The target is the nickel-type superoxide dismutase maturation protease from Streptomyces, possibly a single domain of it.

Target sequence: MAEDGREPGALLGIAEVWGPSMYPTLRHGDQLLVHYRAAVRPGDVAVLRHPLQQDLLIVKRLIERRHGGWWVLGDNPGAEGDSRVFGTVPEELLLGRVRVRYRPLGDQRGPRAVASWLVSALRPVAAERSLSRRLRAR

Starting binder, a 79-residue minibinder: MSLEDLASLNKIFEEMIKTGFPGDDFDINDPNDRKKFDLVKEMIDVLEEIESEGKATEALEELLSDFEENLERLEELAA

Modelled complex:
């Protein structure tokens, strides 16, 4: 059993991306550096517990602070499974902020693949500070 | 950043993923947790070196700050 409602301050961890909901920002298999209990702002990417299945972790973009929590969306317009479906995510279910993703070297092992991996494996996850388009698209 | 800097960051990050990060139950006297602690310090050392050479981007400075906060917490847990 996880100590699920309680996150250590200033601790770091790894979460793996499953599925396409944050494409193109994140891809299936990306490893995320999670900064637990870090301060967050609209536009940040965060790991949260799913409000209806709190054993399940989700990765979404924080769109708007609402009373008691956050309205969150996936970056992939073709995927649902965010606040459009389950509404505001309570503040206590926000686990941490993501600012860096690590993309492991794939099956290709040639010099070109290794060179590409060296320059692109570790990248910042950009915050999206202009969110009016996403709210309007609801 | 040079290719050598990028290789160093990637190698340390890969090792941290394989080893794991220290949790809230961190115990400095546990050899596995000590290894995790040492990797955090090694990451900070590499990031500080890149910063001292004037190569730091804003993203790299934010990453360094995240690891520095982590180290402070781990030191609190070890006290």

Everything reported here, structures and effects alike, comes from computer prediction judged at the binding interface, not from measurement.

The first variant carries E14D and A59S. Glu14, on the binder's helix 1, hydrogen-bonds to and packs against the target's Tyr102, while Ala59, on helix 3, rests on the target's Pro124. The pair is predicted to be severely damaging, and the starting binder remains the working design. The prediction no longer places the binder reliably, so there are no new contacts to read. Asp is one carbon shorter than Glu, so it may fall short of Tyr102, but A59S could also be to blame.

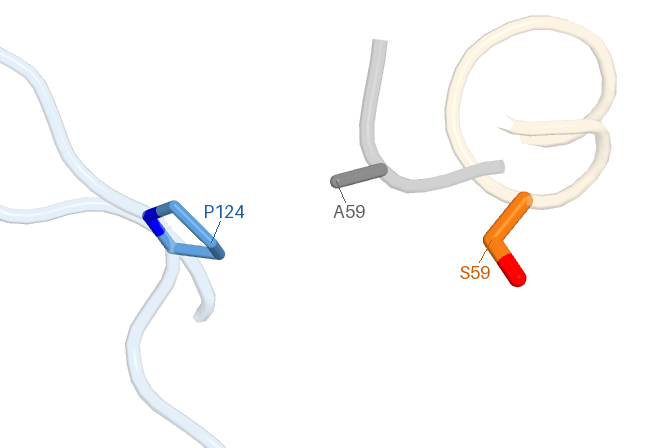
Close-up of A59S laid onto the earlier design's pose, with the old side chain in gray, the new one in orange and the target's Pro124 in blue. Each close-up shows one of several predicted models, with close polar atoms joined by dashes; some don't hold up in repeat predictions, and the text doesn't count them.

The next variant combines F13W on helix 1 with R73I on helix 3. Phe13 packs against the target's Ile14, Leu33, Tyr102 and Leu122; Arg73 lies against the target's Leu11. Together the swaps are predicted to destabilize the complex strongly, so the working design is unchanged. Trp13 gains a hydrogen bond to the target's Gln31 but loses Ile14, and Ile73 stays on Leu11. Nearby, the binder's Ile17 loses Tyr102 and its Phe67 loses Leu33, although Asp66 now packs on Leu12. Trp is larger than Phe, and probably crowds these neighbors.

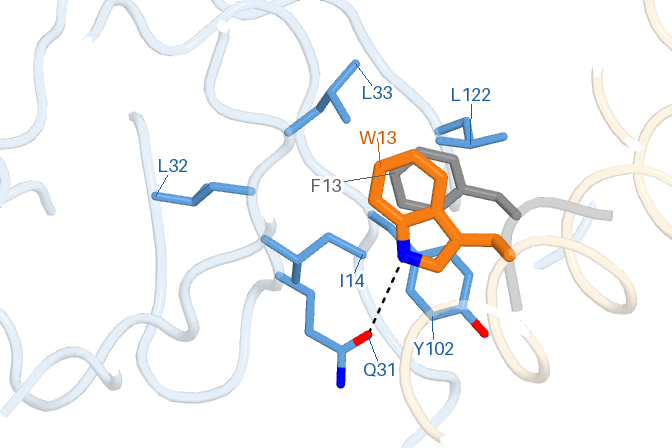
Close-up of F13W with the target's Ile14, Gln31, Leu32, Leu33, Tyr102 and Leu122.

L3F and N10I come next, both on helix 1. Leu3 only grazes the target's Val119. Asn10 packs on the target's Trp117, and its side chain hydrogen-bonds to the backbone of Leu118. This variant is expected to be a much weaker binder and is dropped. No dependable binding pose comes back, so the contacts cannot say which swap does the harm; the added bulk of Phe at position 3 is one possibility.

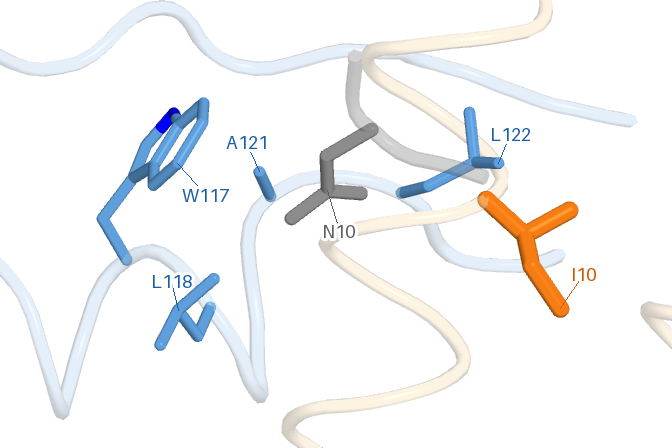
Close-up of N10I laid onto the earlier design's pose, with the target's Trp117, Leu118, Ala121 and Leu122.

Position 3 changes again in a variant pairing L3G with F21Y. Leu3 has the same slight touch on Val119, and Phe21, in the loop after helix 1, packs into the target's Leu12, Gly13, Ile14 and Leu33. The combination is predicted to diminish binding greatly, and the working design stands. Again the binder cannot be placed with confidence. Tyr differs from Phe by a polar hydroxyl, which may be unwelcome among such greasy residues, though L3G remains a suspect too.

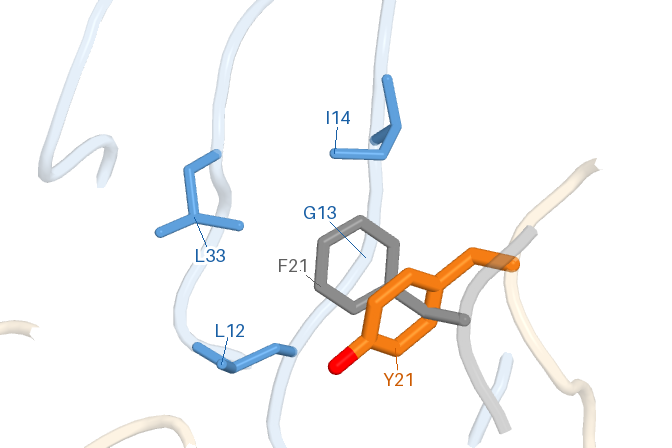
Close-up of F21Y with the target's Leu12, Gly13, Ile14 and Leu33.

Another variant joins L3K to F67M. Leu3 is as before; Phe67, on helix 3, packs on the target's Leu12 and Leu33. The effect is predicted to be heavily destabilizing, and neither swap is kept. The modelled pose is once more too uncertain to yield contacts. Met is greasy but lacks the flat aromatic ring of Phe, so it may fill the space beside Leu12 and Leu33 less well. The charge brought in by Lys3 could matter as well.

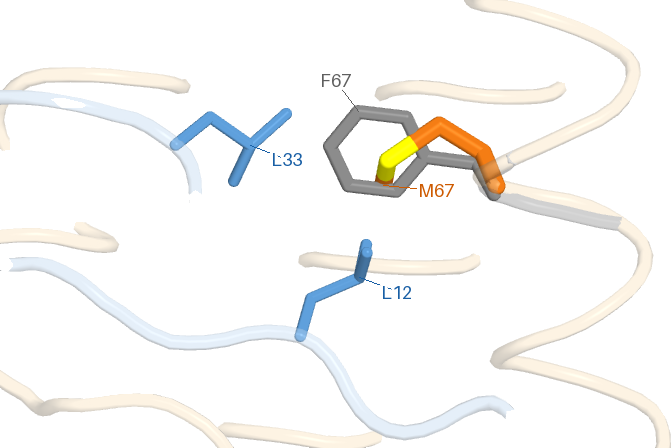
Close-up of F67M laid onto the earlier design's pose, with the target's Leu12 and Leu33.

T19V, on helix 1, and K36Y, on helix 2, change two residues with no steady contact to the target. Together they are predicted to boost binding, and both are carried into the working design. Val19 still makes no lasting contact, and Tyr36 merely brushes the target's Leu12. Meanwhile the binder's Asp66 loses its salt bridge with the target's Arg99. These contacts do not account for the gain, nor do they show which swap supplies it.

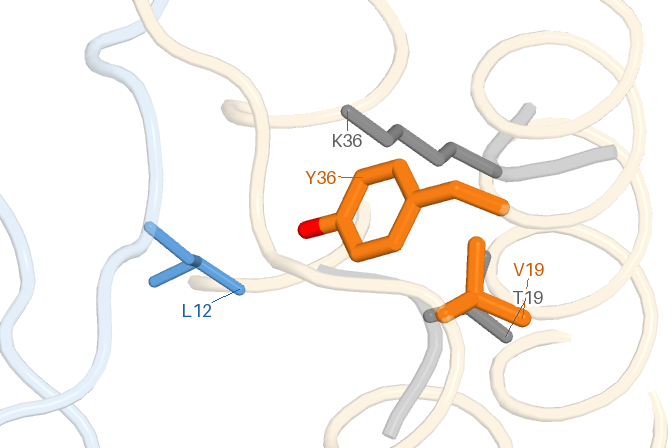
Close-up of K36Y and T19V with the target's Leu12.

On this new background, a variant tests L9V and E69R. Leu9, on helix 1, lightly touches the target's Leu122. Glu69, on helix 3, packs on the target's Gly9 and His35 and hydrogen-bonds to His35. The two swaps are predicted to be tolerated, with almost no net change, so the working design stays as it is. Val9 keeps the light touch on Leu122, Arg69 sits near the target's like-charged Arg97, and the binder's Ile17 loses Tyr102. The Glu69 contacts seem to add little, since losing them costs so little here.

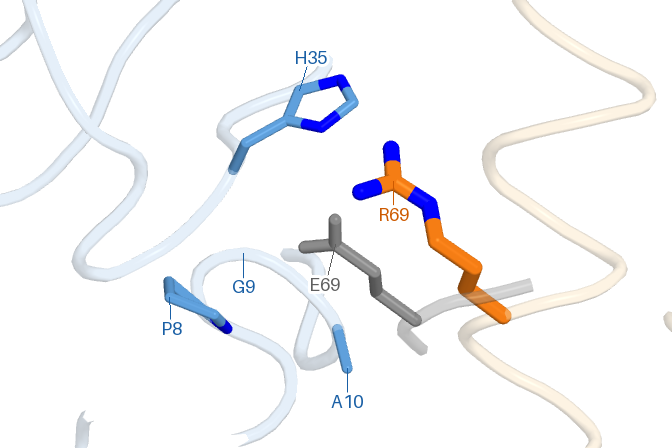
Close-up of E69R with the target's Pro8, Gly9, Ala10 and His35.

F67S and L77F both fall on helix 3. Phe67 covers the target's Leu12 and Leu33, and Leu77 packs on Leu11. This variant is expected to hurt binding badly and is set aside. Ser67 just skims Leu12, while Phe77 moves to the target's Pro8 and Gly9. Elsewhere the binder's Leu9 packs on Leu122, Asp24 on Pro8, and Asn70 hydrogen-bonds to the backbone of Leu11, but Phe13 loses Ile14 and Phe21 loses Leu12. Ser is small and polar, so it probably leaves the greasy space under Phe67 unfilled.

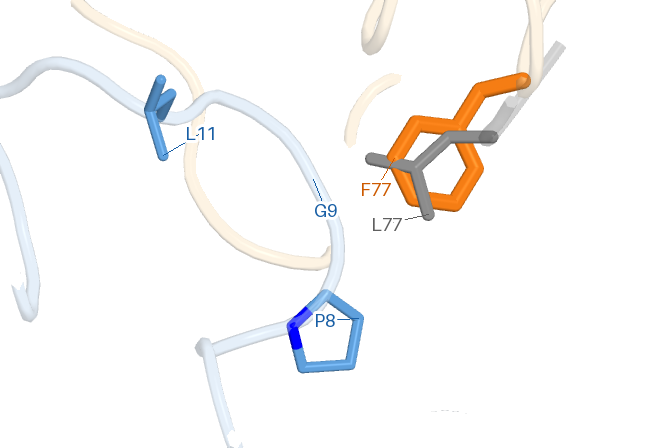
Close-up of L77F with the target's Pro8, Gly9 and Leu11.

E69T and E72Q also sit on helix 3. Glu69 packs on the target's Gly9 and His35 with a hydrogen bond to His35, and Glu72 makes slight contact with Pro8 and Gly9. The predicted effect is close to neutral, and the working design is retained. Thr69 packs on the target's Ala10, Gln72 touches nothing steadily, and the binder's Arg73 lets go of Gly9 and Leu11. Contacts at this edge of the interface appear to carry modest weight.

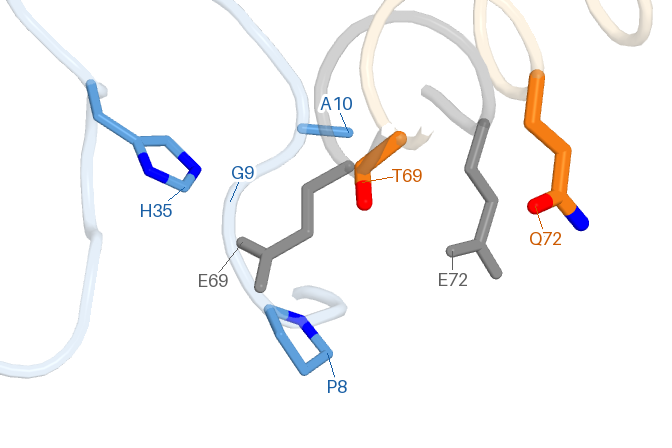
Close-up of E69T and E72Q with the target's Pro8, Gly9, Ala10 and His35.

The next variant brings G23L, in the loop after helix 1, and L74Y, on helix 3. Gly23 barely meets the target's Leu11, on which Leu74 packs. The pair is predicted to weaken the complex, and the working design does not change. Leu23 now grazes Leu12, and Tyr74 has no steady partner. The binder's Asp66 regains its salt bridge with Arg99, but Glu69 loses its hydrogen bond to His35. Losing Leu74's greasy contact with Leu11 is a plausible cause, though G23L may contribute.

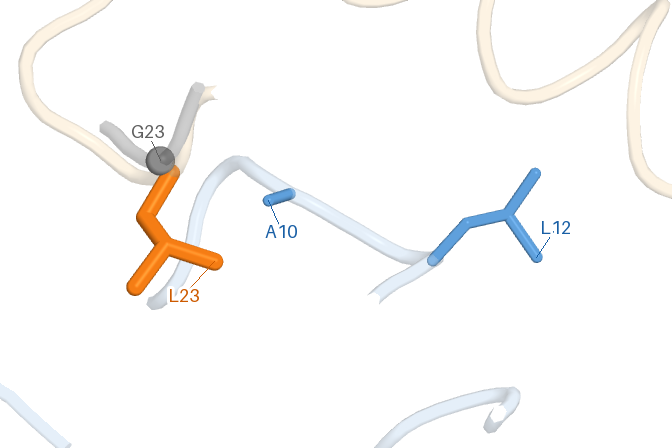
Close-up of G23L, with the old binder laid onto the new pose and the target's Ala10 and Leu12 shown.

E14L and P22L are tried together. Glu14 hydrogen-bonds to and packs on the target's Tyr102; Pro22, in the loop, lightly touches Leu11 and Leu12. The variant is predicted to be a far poorer binder, so the working design holds. Its placement on the target is unreliable, and no contacts can be compared. Leu cannot make a side-chain hydrogen bond to Tyr102, which may be part of the problem, but P22L is not excluded.

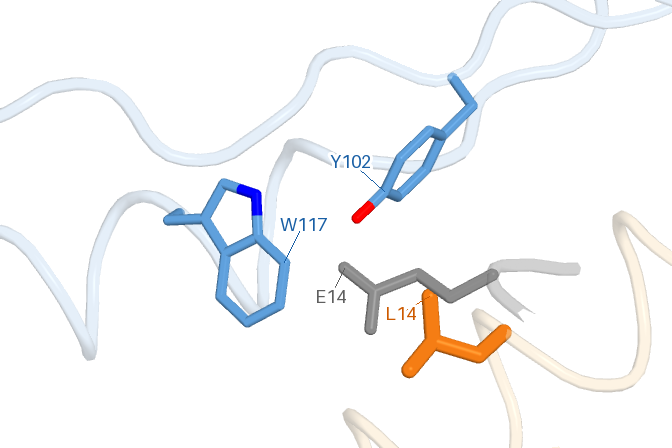
Close-up of E14L with the target's Tyr102 and Trp117.

N10H is paired with R73S. Asn10 packs on the target's Trp117 and hydrogen-bonds to the backbone of Leu118, while Arg73 packs on Gly9 and Leu11. Binding is expected to suffer greatly, and both swaps are discarded. His10 packs on Leu118 and Leu122 but leaves Trp117, and Ser73 keeps only Leu11. The binder's Asp66 trades its hydrogen bond to His35 for a salt bridge with Arg99. Perhaps His gives up the hydrogen bond of Asn without bringing a fully greasy side chain in exchange.

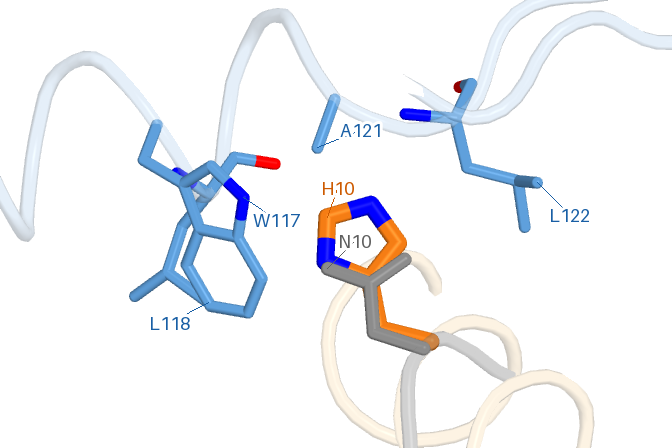
Close-up of N10H with the target's Trp117, Leu118, Ala121 and Leu122.

N10K then appears with F21M. Asn10 has the contacts just described, and Phe21 packs on the target's Leu12, Gly13, Ile14 and Leu33. The variant is predicted to be a weaker binder, and the working design survives. The whole pose shifts. Lys10 packs on the target's Tyr102, Trp117, Leu118 and Leu122; Met21 loses Ile14 and Leu33 but reaches the target's Ala10 and Tyr36. The binder's own Tyr36 packs on Ala10 and hydrogen-bonds to the backbone of Leu12, Pro22 pairs backbone to backbone with Ala10, and Arg73 loses Gly9. Met, without an aromatic ring, may anchor the loop less firmly than Phe.

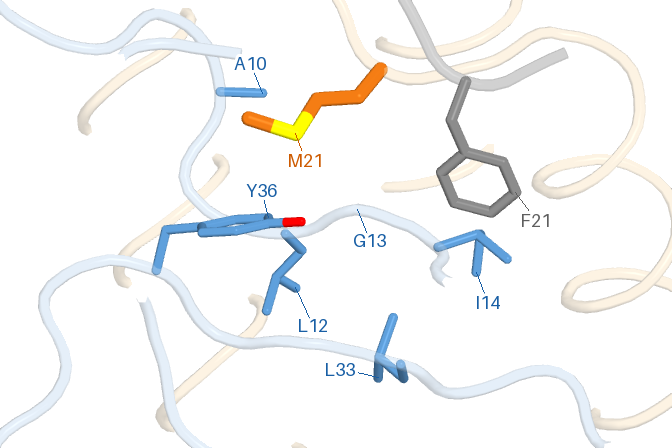
Close-up of F21M with the target's Ala10, Leu12, Gly13, Ile14, Leu33 and Tyr36.

N10V is combined with E76A. Asn10 again starts on Trp117 and the backbone of Leu118; Glu76, on helix 3, packs on the target's Pro8. The pair is predicted to be advantageous, and both swaps join the working design. Val10 packs on the target's Trp117, Leu118 and Leu122, while Ala76 makes no steady contact. The binder's Ala7 now packs on Leu118, and Asp24 packs on Gly9 and forms a backbone-to-backbone hydrogen bond with Pro8, though Arg73 loses Gly9 and Leu11. Small, greasy Val probably suits this greasy patch, but E76A may share the credit.

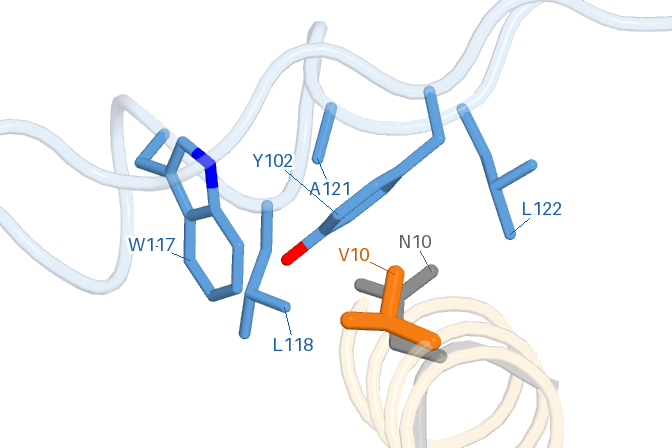
Close-up of N10V with the target's Tyr102, Trp117, Leu118, Ala121 and Leu122.

E14Q and I17D lie close together on helix 1. Glu14 hydrogen-bonds to and packs on the target's Tyr102; Ile17 packs on Ile14 and Tyr102. The variant is predicted to destabilize the complex, and the working design is kept. Gln14 preserves the hydrogen bond but not the packing, and Asp17 only brushes the target's Ile14 and Gln31. Placing a charge where greasy Ile17 had been is a likely cost.

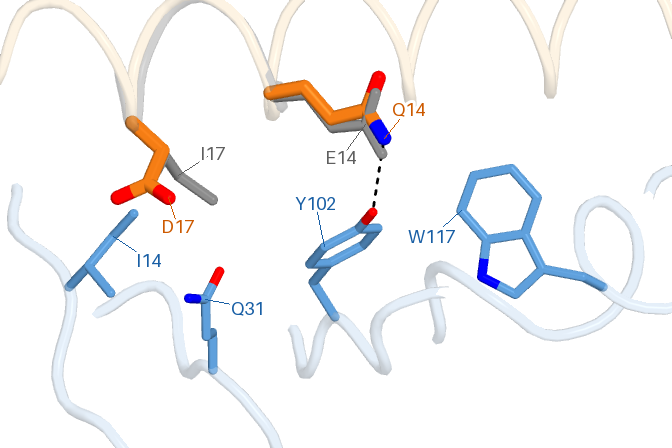
Close-up of E14Q and I17D with the target's Ile14, Gln31, Tyr102 and Trp117.

D5Q, on helix 1, comes with N70E, on helix 3. Asp5 has no steady contact, and Asn70 packs on the target's Leu11 and Leu12. This variant is expected to be a stronger binder, and both swaps are adopted. Gln5 still touches nothing steadily, Glu70 keeps the same two leucines, and the binder's Arg73 loses a hydrogen bond to the backbone of Gly9. The contacts offer no explanation for the improvement.

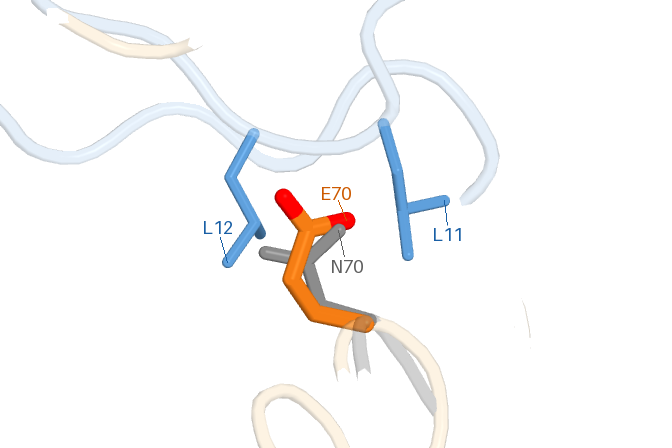
Close-up of N70E with the target's Leu11 and Leu12.

L63H and F67Y are both on helix 3. Leu63 packs on the target's Val100, and Phe67 on Leu12 and Leu33. Together they are predicted to be severely destabilizing, and the working design remains in place. His63 stays on Val100, but Tyr67 holds only Leu12. The polar hydroxyl of Tyr may fit poorly beside these leucines, although L63H could also contribute.

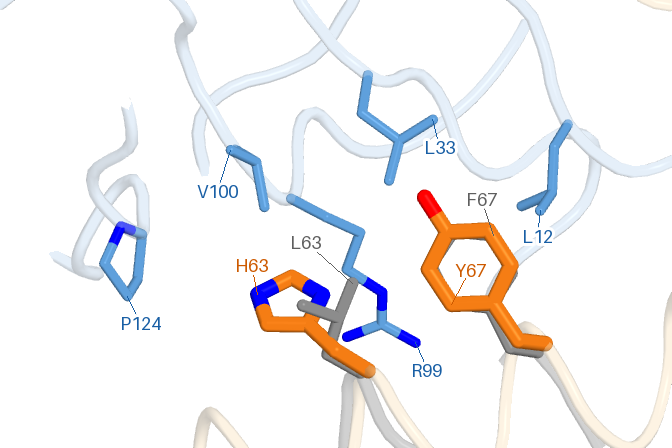
Close-up of L63H and F67Y with the target's Leu12, Leu33, Arg99, Val100 and Pro124.

The best design overall is therefore the one carrying T19V, K36Y, N10V, E76A, D5Q and N70E. It is predicted to bind far better than the starting binder, through a confidently modelled interface.

Final binder: MSLEQLASLVKIFEEMIKVGFPGDDFDINDPNDRKYFDLVKEMIDVLEEIESEGKATEALEELLSDFEEELERLEALAA

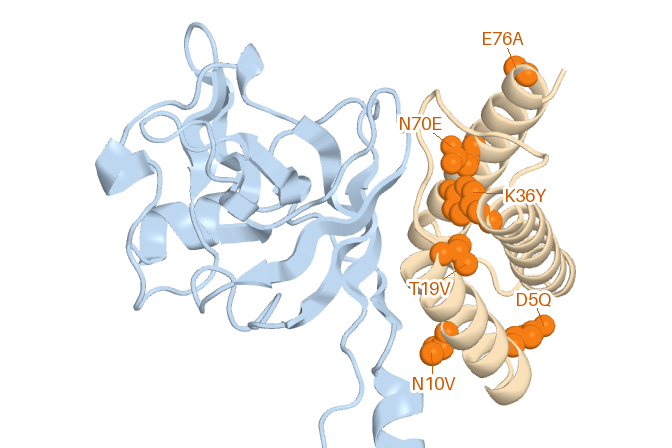
The whole final complex, with the target in pale blue, the binder in pale orange and the side chains that differ from the start as orange spheres.

The predictions favor a binder that covers this target's greasy surface with well-matched greasy side chains. Phe13, Phe21 and Phe67 carry the center, over the target's Leu12, Ile14, Leu33 and their neighbors. Every replacement tried at these positions, whether larger, smaller or more polar, coincides with a loss, though always beside a second swap. Ile17 is best kept greasy, and Leu63 is best left on Val100, with the same caution.

At position 10, facing Trp117, Leu118 and Leu122, Val is the one replacement that comes with a gain. His and Lys come with losses, and so does Ile, but alongside L3F, so greasiness alone is no guarantee. Leu3 is safest unchanged.

Polar groups have their place at the edges. Glu14 should stay to meet Tyr102, since Asp, Leu and Gln all appear in weaker variants. In the final model, Glu62 and Asp66 form salt bridges with the target's arginines, so acidic side chains make sense there, although neither was tested by a swap. Position 69 is forgiving. What to avoid is a polar or charged group in the greasy center, or a change of size beneath the phenylalanines.